# Fitting a helical minibinder to a DUF507 protein

The site on this DUF507 domain-containing protein from Candidatus Moranbacteria mixes greasy helical surface with charged side chains. A binder has to cover the former without leaving the latter stranded away from water.

Target sequence: MKQADIKKSLLEELGLSGIPKEKQEQLVVKMTEVLLKRIFLETVNKLDEKNREEYAKMIENNPTPEELDEFLSSRINNYDEMINTIIENFKEEMKKKTENVN

Starting binder: MSDDELDFEELIRMLYEAMIKALSEGKDVSEVIREILELLLEVLARNKDKKKAKKFLRFILLGALFVLSRMLFRKLKKLEKKRERKKKDKKD

Predicted starting complex, target first:
């Protein structure tokens, strides 16, 4: 399966396939940035003050992927579920906005 | 068996090294996100098995979160220093 086929499927899932190709790429990057900011804000919100300080220290010291995963999963209950909920809500919001264009 | 495990660890290590390199080059969030999306597409293209791809995607997402967190924490530190200087000037 080629990257182009996966990219097309992703654009359809987000409701962006009817937008010019040049704007599609810019919009996907911007949407990803918004999504990551939402995940960051909720992550910080779910961490108490001590864990926020530890998180900031870890981030500054170039954590391994496993260290990052273990920290977040152990300090935030149901972290994977939190992320999935944010992603699904984001996808639903994007579909509603693009449906108004049609 | 060990070839698959080495490829996975090597790919994730290369991802984190590329993210750290992008940060040291002064790339903004949009440039880093574009590079992460390209890797995400390649992982999905190479891994038809949804379960195997899910492990890669999780670590890619964590890497993206690491980059964004570092950029935001550094911005917050700059804003805190600016506000503390204003408070000290008012007190003094």
């Amino acid at each position: 399966m080629k990257q182009a086929d996966i990219k097309k499927s992703l654009l359809e899932e987000l409701g962006l396939s009817g937008i010019p190709k040049e704007k599609q790429e810019q919009l996907v990057v911007k949407m990803t940035e918004v999504l990551l900011k939402r995940i960051f804000l909720e992550t910080v919100n779910k961490l108490d003050e001590k864990n926020r300080e530890e998180y900031a220290k870890m981030i500054e010291n170039n954590p391994t992927p496993e260290e990052l995963d273990e920290f977040l999963s152990s300090r935030i209950n149901n972290y994977d579920e939190m992320i999935n909920t944010i992603i699904e809500n984001f996808k639903e919001e994007m579909k509603k906005k693009t449906e108004n264009v049609n | 068996m060990s070839d698959d495990e080495l490829d996975f660890e090597e790919l994730i290590r290369m991802l984190y090294e590329a993210m750290i390199k992008a940060l040291s080059e002064g790339k903004d969030v949009s440039e880093v996100i574009r590079e992460i999306l390209e890797l995400l597409l390649e992982v999905l293209a190479r891994n038809k098995d949804k379960k195997k791809a899910k492990k890669f995607l999780r670590f890619i997402l964590l890497g993206a979160l690491f980059v964004l967190s570092r950029m935001l924490f550094r911005k917050l530190k700059k804003l805190e220093k600016k506000r503390e200087r204003k408070k000290k000037d008012k007190k003094d």

All structures and binding effects here come from computational prediction, not from the bench. Each step applies its swaps to the incumbent, the best binder so far, and is judged against it.

## Step 1

Tyrosine in place of Arg34, with leucine in place of Glu42, Phe66 and Phe73, comes out far behind in the prediction. No reliable complex emerges. The first two residues only graze the target, so suspicion falls on the lost rings: Phe66 lies against target Ile59, Asn62 and Pro63, and Phe73 against target Phe40, Tyr55, Ala56 and Ile59.

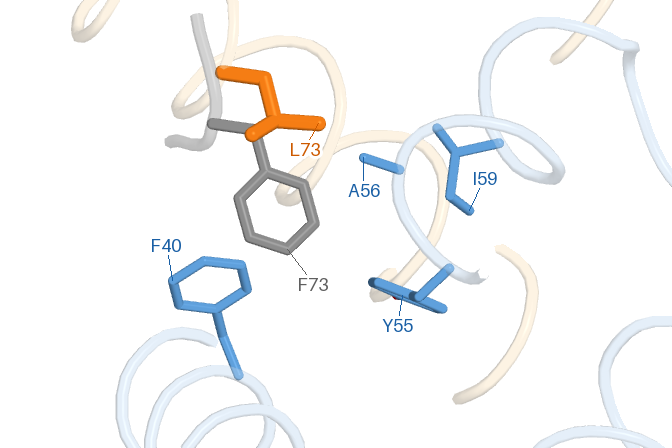
Leucine (orange) in place of Phe73 (gray), with target Phe40, Tyr55, Ala56 and Ile59 (blue). Only one of the repeated predictions is pictured each time, with dashes for its possible hydrogen bonds; only those that persist from model to model count as bonds in the text.

## Step 2

Tyrosine in place of Leu61 and tryptophan in place of Leu65 are predicted to be strongly deleterious, leaving the docking uncertain. The leucines meet target Ile83 and the Ile39/Phe40 pair, respectively, where bulky rings may not fit.

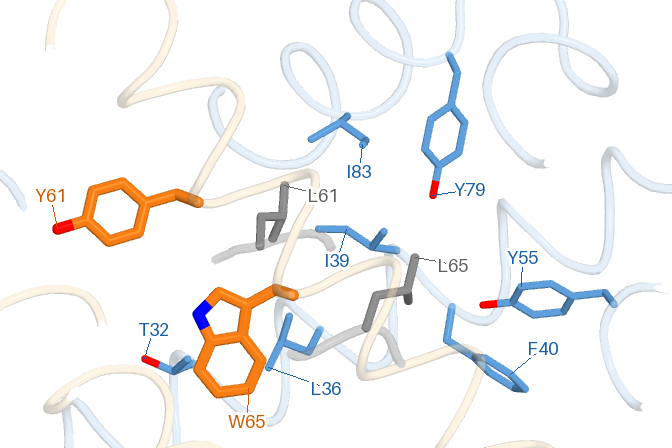
Tyrosine 61 and tryptophan 65 laid onto the earlier pose, near target Ile39, Phe40 and Ile83.

## Step 3

Methionine in place of Phe66, alanine in place of Arg70, phenylalanine in place of Met71 and glutamate in place of Lys90 are computed to be unfavorable. Met66 still covers target Ile59 and Pro63, and positions 71 and 90 make no lasting contact. The likelier cost is Ala70, which forfeits a hydrogen bond to target Asn62; binder Arg74 also loses its salt bridge to target Glu60.

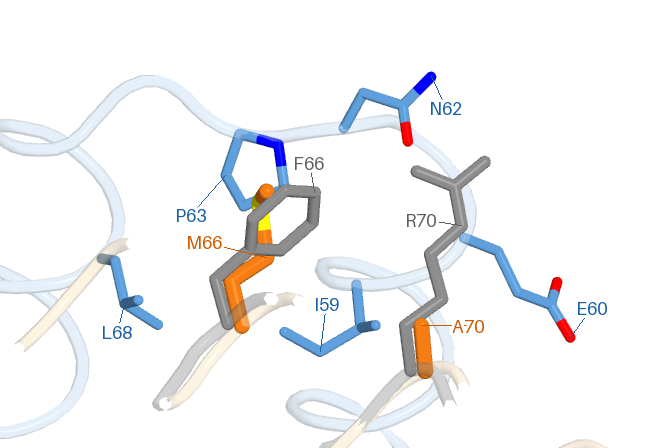
Methionine 66 and alanine 70 beside target Ile59, Asn62 and Pro63.

## Step 4

Aspartate in place of Glu42, arginine in place of Lys48, glutamate in place of Phe66 and leucine in place of Arg74 are predicted to diminish binding sharply. No dependable pose results. Plausibly, Glu66 puts charge on a largely nonpolar patch, while Leu74 cannot pair with target Glu60.

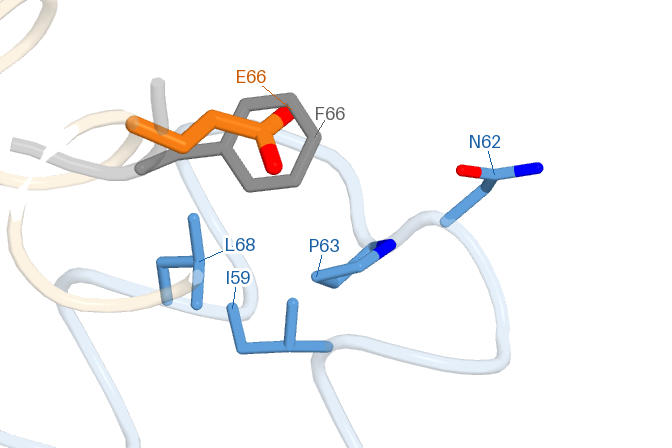
Glutamate in place of Phe66, near target Ile59, Asn62 and Pro63.

## Step 5

Arginine in place of Tyr16, valine in place of Ile33, glycine in place of Ala64 and methionine in place of Leu72 are predicted to be neutral, and the incumbent stays. Arg16 hydrogen-bonds to the backbone of target Asn62, but Val33 and Gly64 both withdraw from target Leu36, so gain and loss may cancel. Met72 keeps target Phe40.

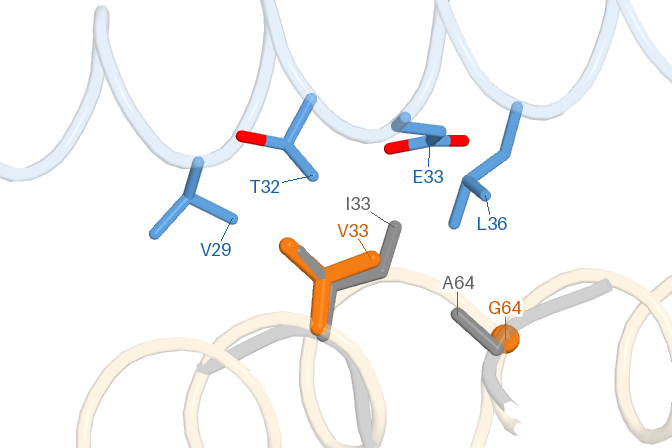
Valine 33 and glycine 64 facing target Val29, Thr32, Glu33 and Leu36.

## Step 6

With threonine in place of Arg58 and tyrosine in place of Phe66, the design falls far behind in the prediction and has no convincing pose. Threonine cannot reproduce the arginine's salt bridges to target Asp69 and Asp80, and tyrosine's hydroxyl may be awkward to bury.

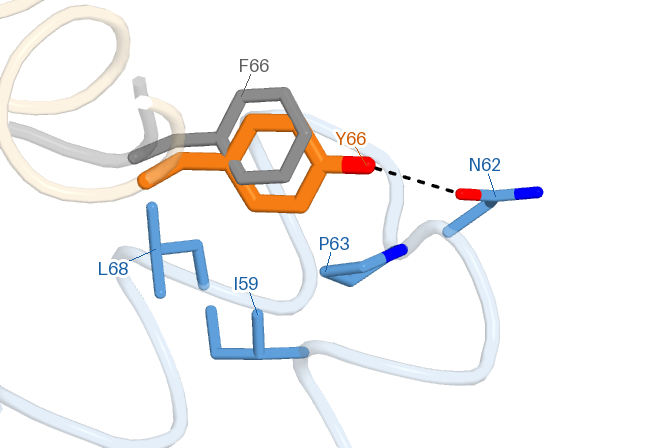
Tyrosine in place of Phe66, with target Ile59, Asn62 and Pro63.

## Step 7

Aspartate in place of Glu42 and Leu65, methionine in place of Leu72 and leucine in place of Phe73 are computed to be highly unfavorable. The model cannot place the binder securely. Burying a carboxylate against target Ile39 and Phe40 should be expensive, though the missing ring at 73 may contribute.

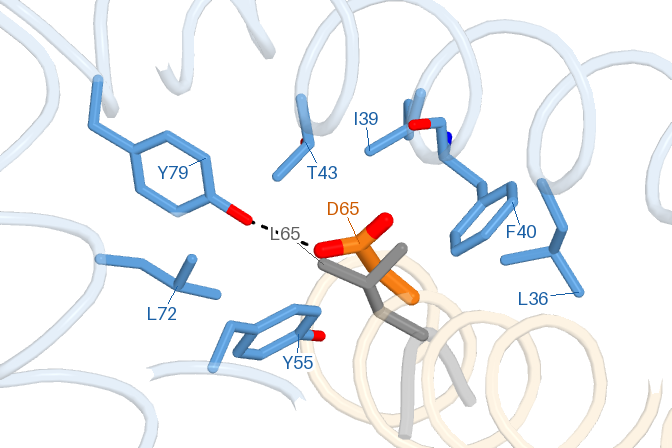
Aspartate in place of Leu65, near target Leu36, Ile39 and Phe40.

## Step 8

Tryptophan in place of Ile12, histidine in place of Glu42, asparagine in place of Arg58 and tyrosine in place of Phe66 are predicted to be severely deleterious. Docking is again uncertain. As in step 6, the charge at 58 goes just as tyrosine arrives at 66, so their effects cannot be separated.

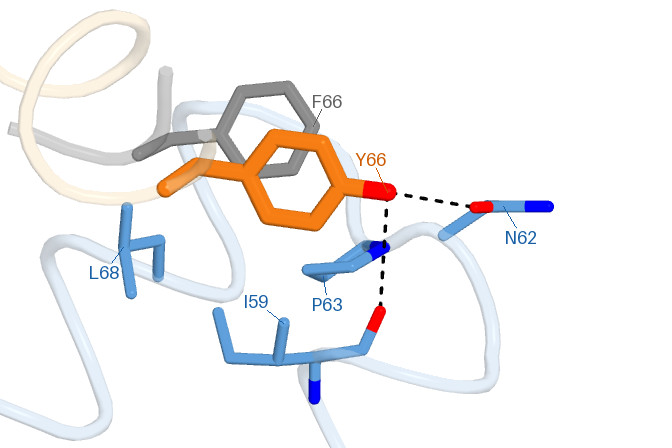
Tyrosine in place of Phe66, beside target Ile59, Pro63 and Leu68.

## Step 9

Phenylalanine in place of Val29, serine in place of Ala45, methionine in place of Leu62 and glutamate in place of Leu72 are predicted to boost binding, and become part of the incumbent. Phe29 extends to target Leu36, and flexible Met62 adds target Pro65 to its contacts with Leu68 and Asp69. That broader coverage may explain the gain. Ser45 and Glu72 retain target Gln3 and Phe40, respectively.

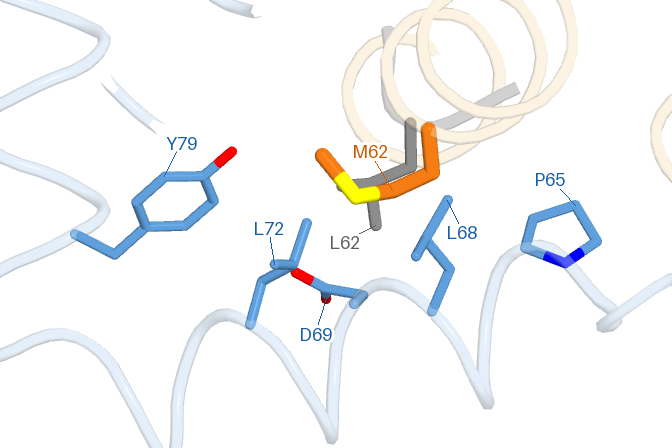
Methionine in place of Leu62, with target Pro65, Leu68 and Asp69.

## Step 10

Arginine in place of Leu6 and Tyr16, lysine in place of Phe59 and methionine in place of Phe66 come out ahead in the prediction and are carried forward. Lys59 keeps its predecessor's packing and adds a salt bridge to target Glu66. Arg16 bonds to the target backbone at Asn62 and Pro63, where tyrosine bonded only to Pro63. Met66 holds target Ile59 and Pro63; Arg6 makes no lasting contact. Arg16 and Met66 appeared earlier without a gain, which hints at Lys59 or the combination.

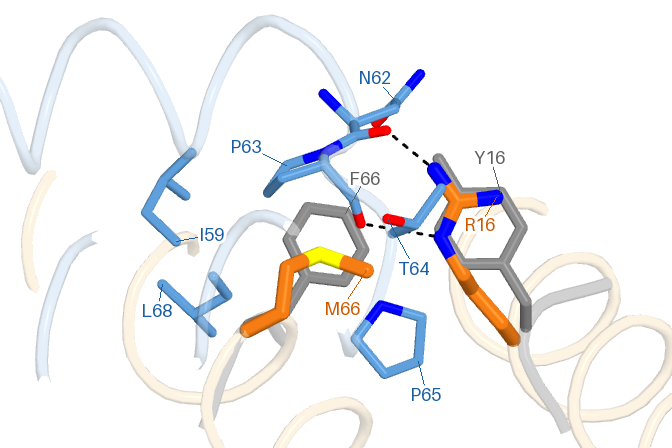
Arginine 16 and methionine 66 around target Ile59, Asn62, Pro63 and Thr64.

## Step 11

Alanine in place of Ser30, aspartate in place of Ile33 and Leu41, and glutamate in place of Leu37 are predicted to diminish binding greatly. The pose shifts, and all four positions lose touch with the target. The three acids replace a greasy stripe covering target Ile6, Val28, Val29 and Thr32, and presumably prefer water.

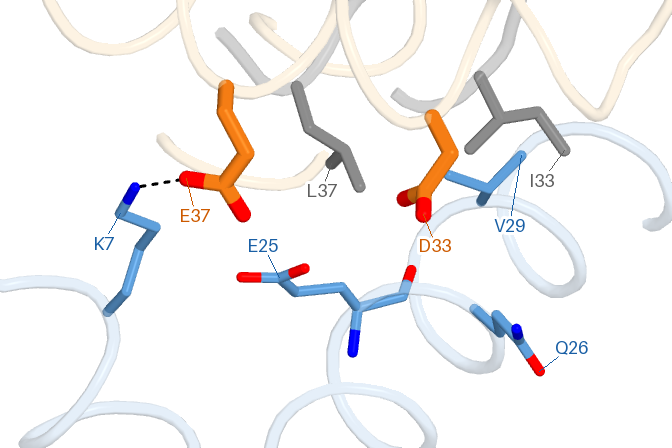
Aspartate 33 and glutamate 37 near target Glu25, Gln26 and Val29, with the old binder laid onto the new pose.

## Step 12

Valine in place of Leu41 and leucine in place of Gly63 are computed to be favorable, giving a new incumbent. Val41 preserves contact with target Gln3, Ile6 and Lys7, Leu63 just brushes target Pro65, and binder Lys77 gains a salt bridge to target Glu60. The swapped residues' contacts explain little; replacing glycine may steady the helix.

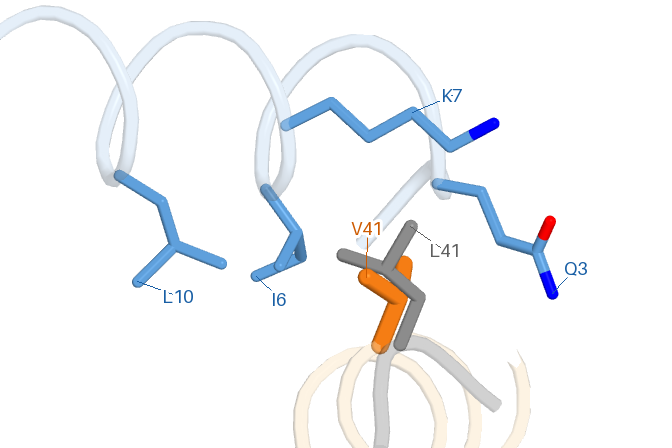
Valine in place of Leu41, with target Gln3, Ile6, Lys7 and Leu10.

## Step 13

Arginine in place of Leu44 and aspartate in place of Glu72 come out far behind in the prediction. Arg44 keeps target Ile6 but loses Leu10, and binder Phe29 and Ile33 shed contacts too. Asp72 still meets target Phe40, although its shorter chain may bring charge nearer the ring.

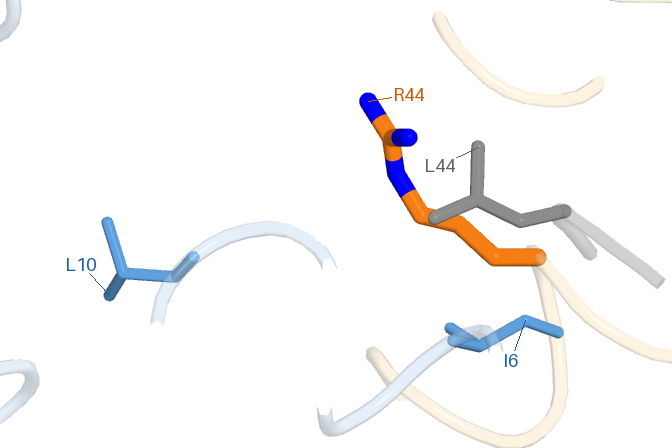
Arginine in place of Leu44, beside target Ile6 and Leu10.

## Step 14

Alanine in place of Leu37 and glutamate in place of Ser69 are predicted to be strongly deleterious. Glu69 gains a salt bridge to target Arg52 but gives up serine's hydrogen bond to Tyr55 and contact with Phe40. Ala37 touches target Thr32, while binder Phe29 and Ile33 lose contacts. The new ion pair apparently cannot compensate.

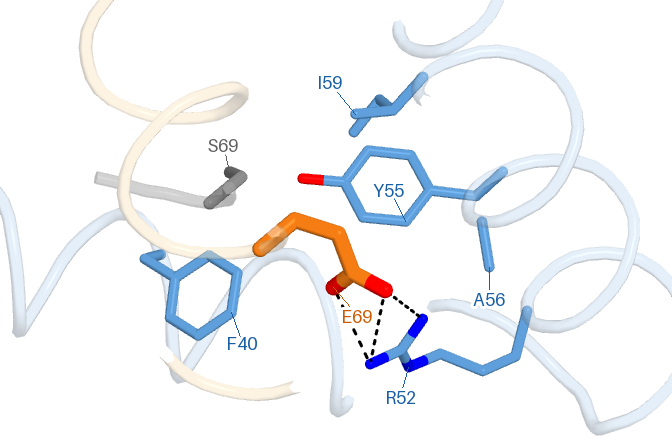
Glutamate in place of Ser69, among target Phe40, Arg52, Tyr55 and Ile59.

## Step 15

Phenylalanine in place of Arg34, lysine in place of Arg58, histidine in place of Ser69 and isoleucine in place of Phe73 are computed to be unfavorable. Phe34 and Lys58 preserve their predecessors' contacts. The cost more probably lies with His69, which drops the bond to target Tyr55, or Ile73, which abandons the ring's hydrophobic patch.

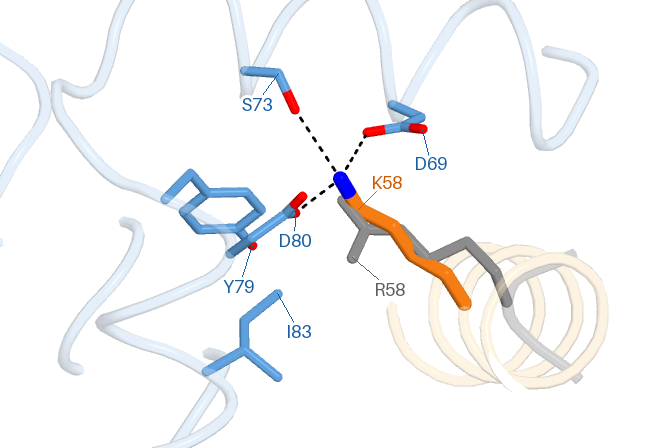
Lysine in place of Arg58, with target Asp69, Ser73 and Asp80.

## Step 16

Valine in place of Ala64 and histidine in place of Arg70 come out behind in the prediction. Val64 still meets target Leu36 and His70 retains arginine's hydrogen bonds, so direct contacts offer no explanation. Binder Ser69 and Phe73 lose target Phe40, suggesting a subtle reseating.

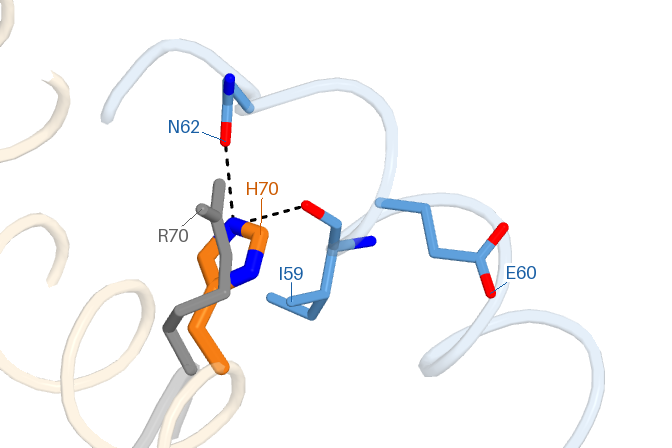
Histidine in place of Arg70, near target Ile59, Glu60 and Asn62.

## What the target wants

The best design is that of step 12, which keeps the swaps of steps 9 and 10. It comes out far ahead of the start in the prediction, with a confidently modelled interface.

Final binder: MSDDERDFEELIRMLREAMIKALSEGKDFSEVIREILELLVEVLSRNKDKKKAKKFLRKILMLALMVLSRMEFRKLKKLEKKRERKKKDKKD

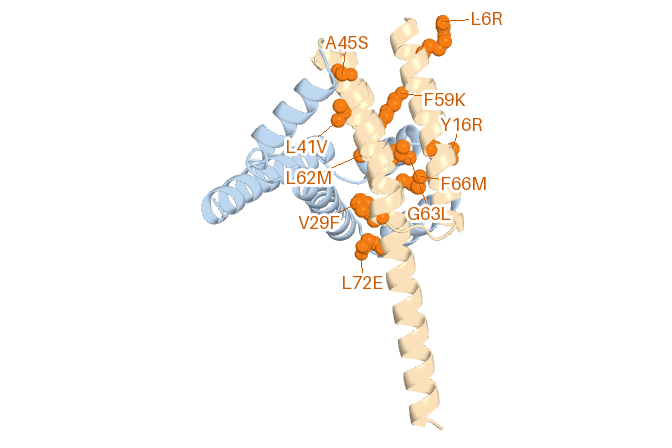
The final complex, target pale blue and binder pale orange, with side chains changed from the start as orange spheres.

Since swaps always come in groups, individual preferences remain inferences. On the binder's third helix, the predictions favor Leu65 and Phe73 around target Phe40, leucine at 61, flexible methionines at 62 and 66, and small Ser69 bonded to target Tyr55. On the second helix, they favor nonpolar side chains at 29, 33, 37, 41 and 44.

Around that core, they favor positive charge at 58 for target Asp69 and Asp80 and at 59 for target Glu66, with Arg16 and Arg70 bonding near target Asn62. They disfavor acids at 65, 66 or along the second helix's greasy stripe, bulky rings at 61 and 65, larger residues at 69, and losing the ring at 73.